Designing a minibinder for an Actinomyces tail assembly chaperone

The target is the tail assembly chaperone from Actinomyces.

Target sequence: MSDVKPTLTLAALEKMDAASAPAPFTFGIGSRRISFPDPMEMRVEDLEAFAADLESTQSLSGIFRRWLDPEDAEALLERLTARQARVLLTTVQEHYGAFLGDQGEGAASTTA

Starting binder sequence: DDDDDDDDDEIIAEIHLILHDFFYKTYIKPIVLIANNNGNGKKAKEVKRYLLREYRRSKRRLMARLKRRREERKKERRRRRQ

Computed backbone of the complex, before any changes:
């Protein structure tokens, strides 16, 4: 029996990814735990669609419902002020670390 | 009164920009890393420059859309008061 051995398998790739992946970010509201999924764990096709959708969307609630579990999104939107949401999202972005080199100005200055 | 509404609009716009930055850079990051590994630095720099240019174009379009939305909301509030 002669099989062509692949240079890399999905199982091996998953192990390599897991070794470098950050822990999921969780946010607590009382006893509720809301998970903010790492966008790097989205399928490439879904991530492309989501990035394009952000350019056109007019509703934050729609963005949160697509990113998070819908029930988690509702709990957040019901309880957080816009200011609190901004702080939370900046913290989530810092947790996943993808933007440190270029994102010294990540929270955009709104005055100029 | 009106100042509170303007602050909320501005913070909401900032949240849109944070999300755009987060997801868009997450989308392009693996492409840039692959180009760095496969291209002799020269090609990798060209790919990175192109993707960052597209990112900045996308961000500018979003900023323009958010600005137009805020101006429309301000006009709508004035009409309702008058």

All structures and effects on binding described here are computed by a structure prediction model, not measured in a laboratory.

1. The starting binder is the parent sequence, and the model cannot place it reliably on the target, so its contacts are unknown. What happens when L19G removes a side chain from its first helix? The candidate is predicted to bind worse and is dropped. It too lacks a reliable placement, so contacts cannot explain the result, though glycine may cost both nonpolar surface and helix stability.

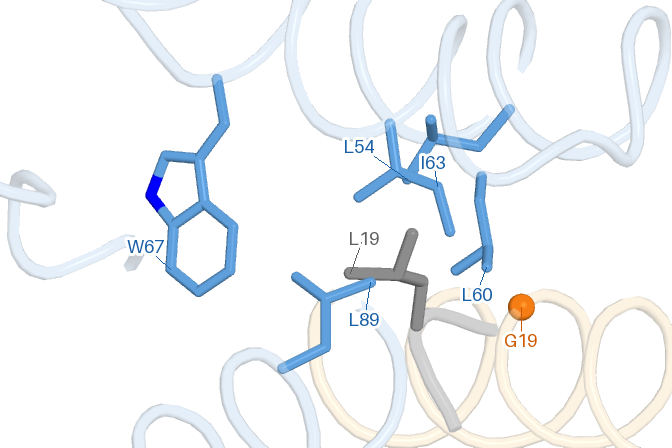
Binder change L19G, with the old side chain in gray, the new residue in orange, and target residues L54, L60, I63, W67 and L89 in blue. Each close-up shows one of several predicted models, with close polar atoms joined by dashes; the text follows the consensus of the predictions, so the two can differ.

2. Binder D21, also in the first helix, has no assignable contacts either. Does D21M, trading a negative charge for a flexible nonpolar side chain, help? No, predicted binding is worse, and D21 stays. The binder's position remains uncertain, leaving no structural explanation.

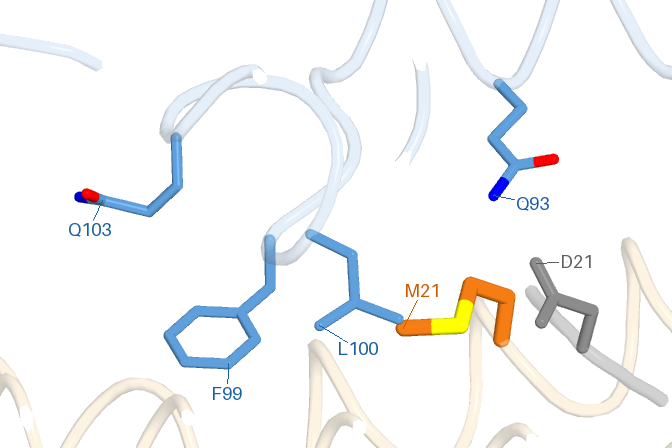
Binder change D21M, shown with target Q93, F99, L100 and Q103.

3. What if D21K, F23M and T26V together reverse a charge, remove an aromatic ring and replace a hydroxyl group in the first helix of this unplaced binder? The combination is predicted to destabilize the complex and is discarded. No dependable binding mode emerges, and the loss cannot be assigned to any one change.

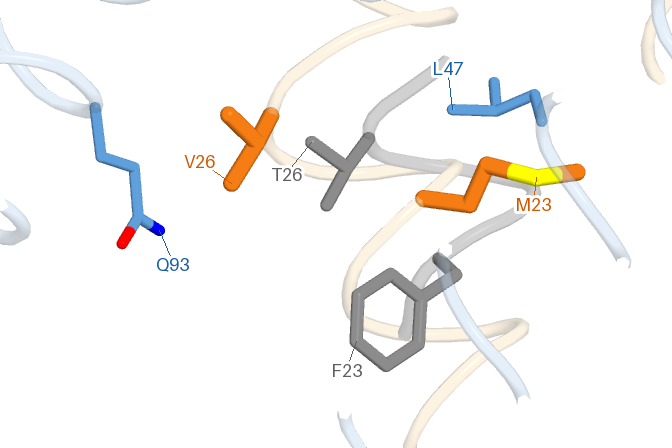
Binder changes F23M and T26V with target L47 and Q93, the old binder superimposed on the new pose.

4. Binder H16 is another first-helix residue without known partners. How does H16F, which exchanges a polar ring for a nonpolar one, fare? The modelled interface improves, and this candidate becomes the parent sequence. The binder now takes a well-defined position, with F16 against target Q58 and L60. Phenylalanine probably suits the leucine's hydrocarbon surface better than histidine does, helping to anchor the helix.

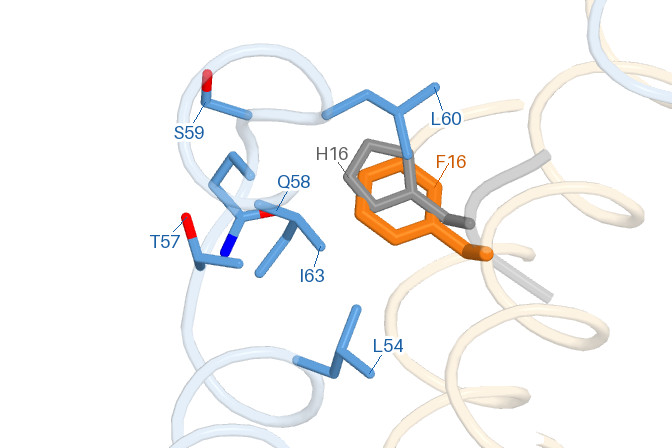
Binder change H16F, shown with target L54, T57, Q58, S59, L60 and I63.

5. In the binder's second helix, R61 forms a salt bridge with target E55. What does R61W do? It is predicted to weaken binding, so R61 is retained. The model can no longer place the binder with confidence. A likely reason is that a bulky, neutral tryptophan cannot replace the charge pairing with glutamate.

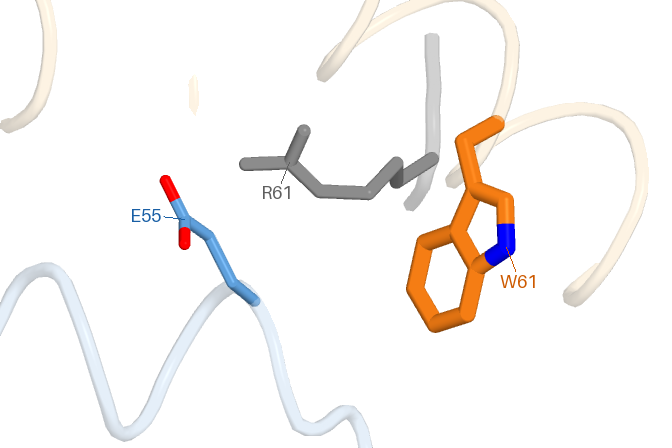
Binder change R61W, shown with target E55.

6. One helical turn along, binder R65 hydrogen-bonds to the backbone of target E55, S56 and T57 and rests against S56. How does the complex respond to R65Y? The modelled interface deteriorates, and the change is rejected. Again the binding mode becomes uncertain. Arginine can donate hydrogen bonds to several backbone carbonyls at once, which tyrosine's single hydroxyl presumably cannot reproduce.

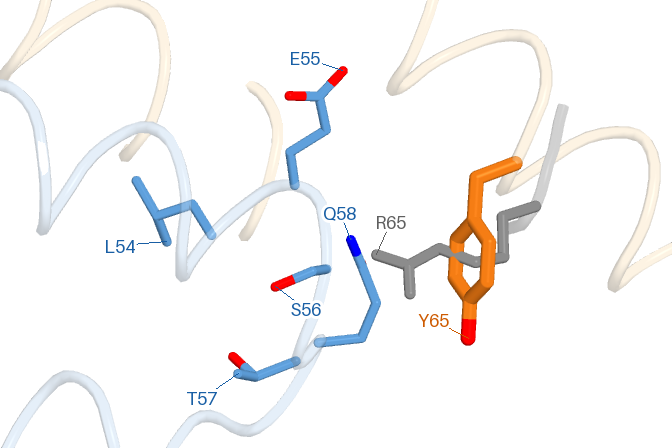
Binder change R65Y, shown with target residues L54 through Q58.

7. Binder I31, in the first helix, makes no lasting contact with the target. Does shortening it with I31V matter? The candidate is predicted to bind better and becomes the parent sequence. V31 has no consistent partner on the target either, so the contacts do not explain the gain.

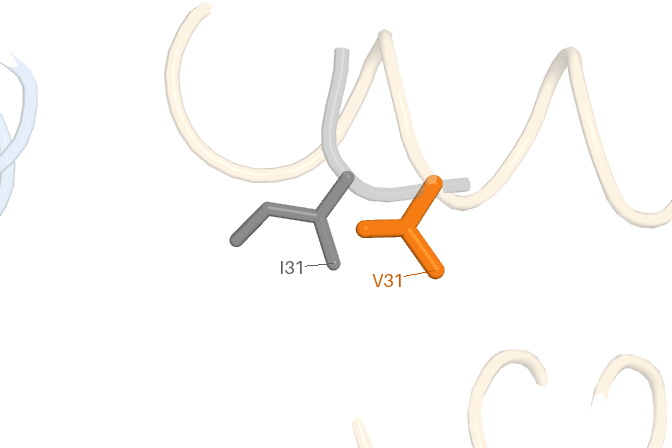
Binder change I31V, with the old binder superimposed on the new pose and no target residue near enough to draw.

8. Binder Y24 lies in the first helix against target A51. What follows from removing its hydroxyl with Y24F? The change is predicted to destabilize the complex, and Y24 stays. F24 still meets A51, but binder F22 loses target A98 and binder I28 loses target L100. The cost may therefore come from a shift in how the helix sits.

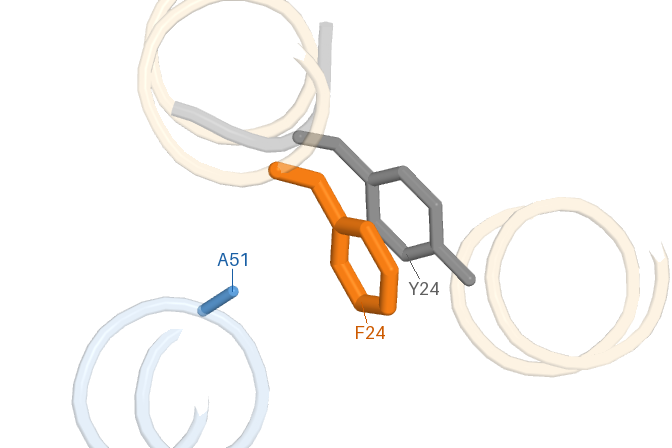
Binder change Y24F, shown with target A51.

9. From the first helix, binder K29 donates a hydrogen bond to the backbone of target G97. How does K29R, which keeps the positive charge, compare? It is predicted to bind worse and is not carried forward. R29 lies against target M40, without the bond to G97. Lysine's compact amino group probably fits this backbone site better than arginine's broad, flat tip.

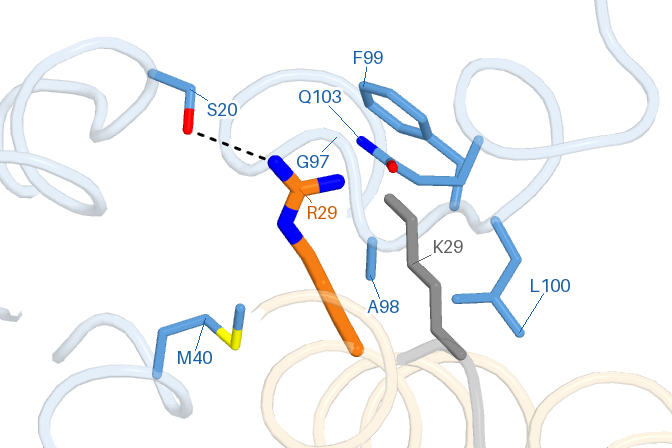
Binder change K29R, shown with target residues including M40, G97, A98, F99 and L100.

10. In the binder's first helix, D7 has no regular partner and K25 touches target L100, while in the second, R69 hydrogen-bonds to the side chain and backbone of target Q58. What is the joint effect of D7E, K25V and R69D? They are predicted to stabilize the complex, and all three enter the parent sequence. E7 forms a salt bridge with target R83, V25 nestles against target A98, F99 and L100, and D69 bonds to Q58 but not to its backbone. Binder F16, H20 and Y55 gain contacts with target L54, A51 and L100, respectively, while binder D21 loses a hydrogen bond to target Q93. Glutamate's longer reach and valine's match to a nonpolar loop are plausible contributors, but neither is tested alone.

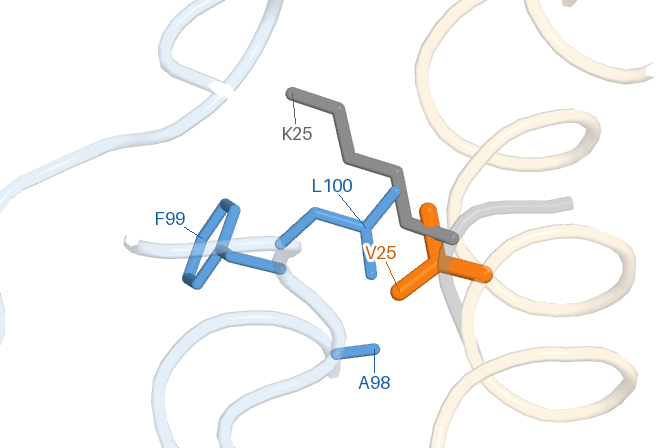
Binder change K25V, shown with target A98, F99 and L100.

11. On the binder's first helix, I11 contacts target A82, R83 and R86, and I18 contacts target L89 and Q93. On the second, S58 hydrogen-bonds to target E55. What comes of combining I11Y, I18S and S58Y? The candidate is predicted to bind far worse and is discarded. It has no trustworthy position on the target. Serine may give up nonpolar packing and the tyrosines may crowd their sites, but these effects cannot be separated.

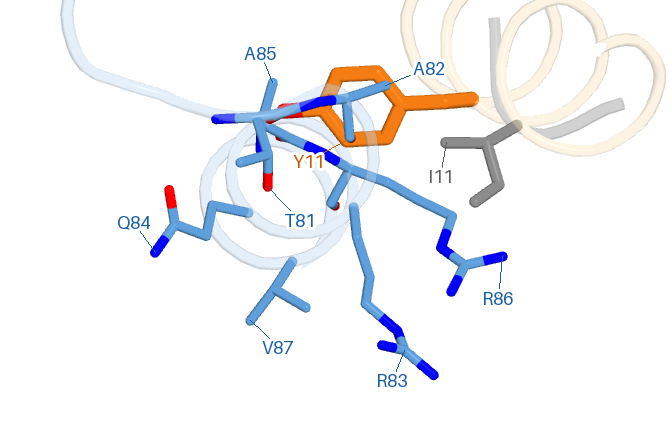
Binder change I11Y with target residues T81 through V87, the candidate superimposed on the parent sequence's pose.

12. Binder K29 still bonds to the backbone of target G97. Does K29R behave differently now that the parent sequence carries E7, V25 and D69? The modelled interface deteriorates again, this time sharply, so K29 remains. R29 only grazes target Y96 and G97, and a new contact between binder I12 and target L60 evidently does not compensate. Both arginine candidates lose the backbone hydrogen bond, suggesting that charge alone is not enough here.

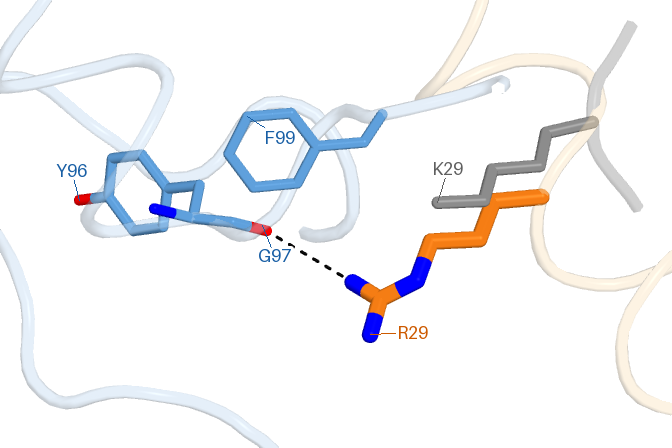
Binder change K29R, shown with target Y96, G97 and F99.

13. Along the first helix, binder H20 touches target A51 and L54, binder T26 touches target P39, M40 and L47, and binder P30 brushes target M40. What do H20F, T26S and P30A do together? The candidate is predicted to bind better and becomes the parent sequence. F20 keeps A51 and L54, S26 keeps P39 and L47, and A30 lightly meets target M40 and V44. Binder L52 gains target L100, and binder R61 and L62 settle against target E55, while binder F23 and I28 lose target L47 and L100, respectively. Phenylalanine may better match its nonpolar patch, and replacing proline may make the helix more regular, but no single change can be credited.

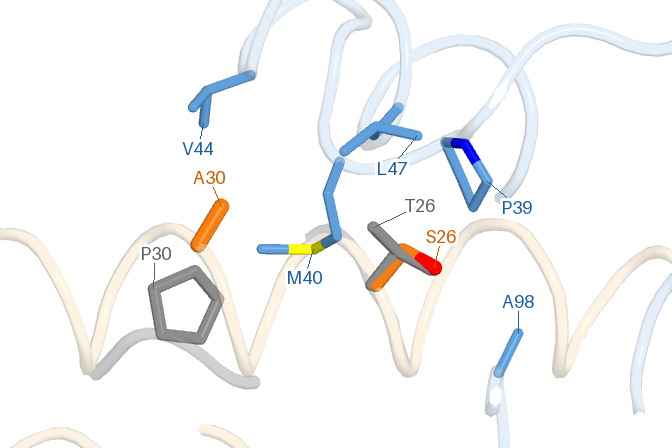
Binder changes T26S and P30A, shown with target P39, M40, V44, L47 and A98.

14. Binder F22 projects from the first helix among target P39, W67, V92, Q93, Y96 and A98. What happens with the smaller side chain of F22L? Predicted binding is about the same, and the parent sequence is kept. L22 reaches only Q93 and A98. Binder F16, F23 and S26 gain target Q58, L47 and M40, respectively, while packing is lost between binder F23 and target A51 and between binder R61 and target E55. The gains may offset the losses.

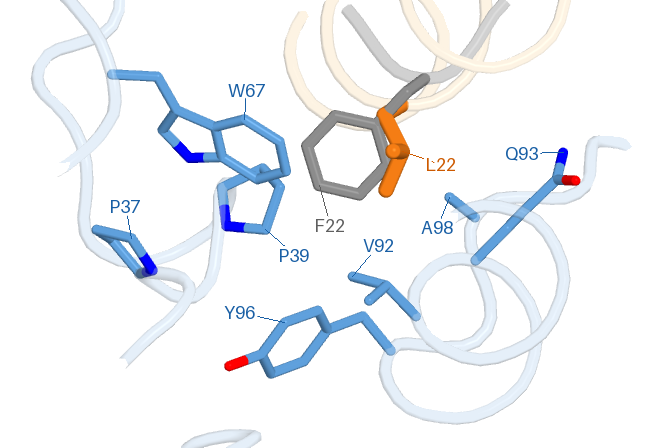
Binder change F22L, shown with target P37, P39, W67, V92, Q93, Y96 and A98.

15. With binder F22 in that same pocket, what does adding a hydroxyl through F22Y do? The modelled interface is about as good as before, and F22 again stays. Y22 hydrogen-bonds to the backbone of target P37 and retains target P39, W67 and A98, but not V92, Q93 or Y96. The new bond may balance the reduced packing, and the position appears to accept several sizeable, mostly nonpolar side chains.

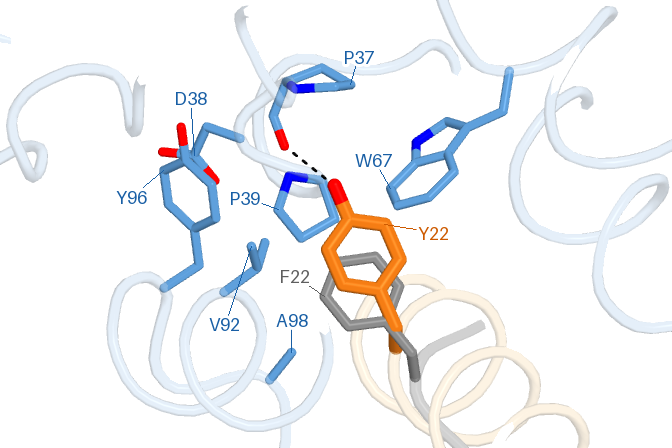
Binder change F22Y, shown with target P37, D38, P39, W67, V92, Y96 and A98.

16. The neighbouring binder residue, F23, sits among target M42, F50, A51, L54 and W67. How does F23I, still nonpolar but branched, fare? It is predicted to destabilize the complex greatly and is rejected. I23 touches target P39, F50, A51 and L54 but misses M42 and W67. Binder F16 and F20 both lose target L54, and F20 also loses A51, although binder S26 and A30 now press on target M40. The ring probably fills this pocket in a way that also seats the neighbouring phenylalanines.

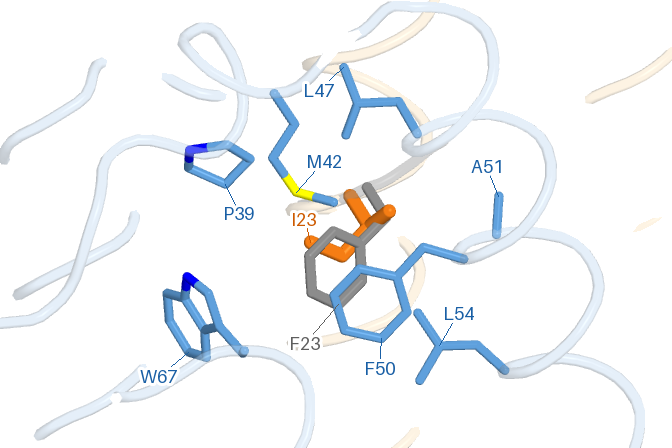
Binder change F23I, shown with target P39, M42, L47, F50, A51, L54 and W67.

The best design overall is candidate 13, which carries D7E, H16F, H20F, K25V, T26S, P30A, I31V and R69D. It is predicted to bind far better than the starting binder, with a confidently modelled interface.

Final binder sequence: DDDDDDEDDEIIAEIFLILFDFFYVSYIKAVVLIANNNGNGKKAKEVKRYLLREYRRSKRRLMARLKRDREERKKERRRRRQ

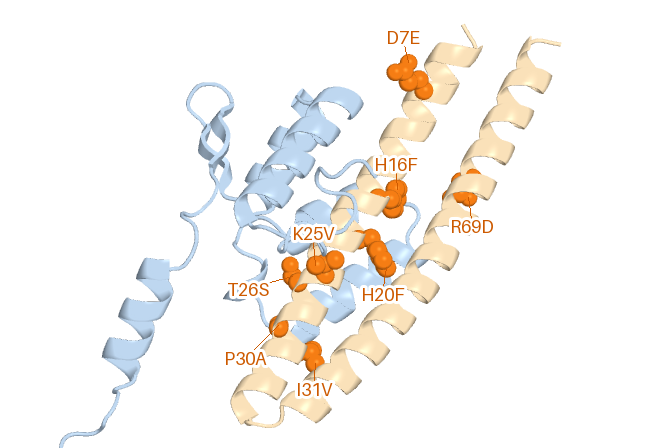
The whole final complex, with the target in pale blue, the binder in pale orange, and side chains that differ from the start as orange spheres.

Against this target, the predictions favor a first helix with a long nonpolar face. Binder F16, L19, F20 and F23 gather around target L54 and between them reach A51, L60 and W67. Phenylalanine is preferred over histidine at position 16 and strongly over isoleucine at 23, whereas position 22 takes phenylalanine, leucine or tyrosine about equally. Binder I11, I15 and I18 extend this face along the target helix from A82 to L89, and binder V25, L52 and Y55 meet the target loop around L100.

Around that core, the predictions favor polar side chains of suitable charge and reach. Binder E7 and E14 pair with target R83 and R86, and binder K29 bonds to the backbone of target G97 and F99. From the second helix, binder S58 and R61 engage target E55, while binder R65 bonds to the nearby target backbone.

The binder changes that the predictions disfavor include aromatic replacements for R61 or R65, glycine at 19, methionine at 21, and the combination of I11Y, I18S and S58Y. They also argue against the seemingly conservative F23I, Y24F and K29R, where keeping the general chemistry of a side chain does not preserve the modelled fit.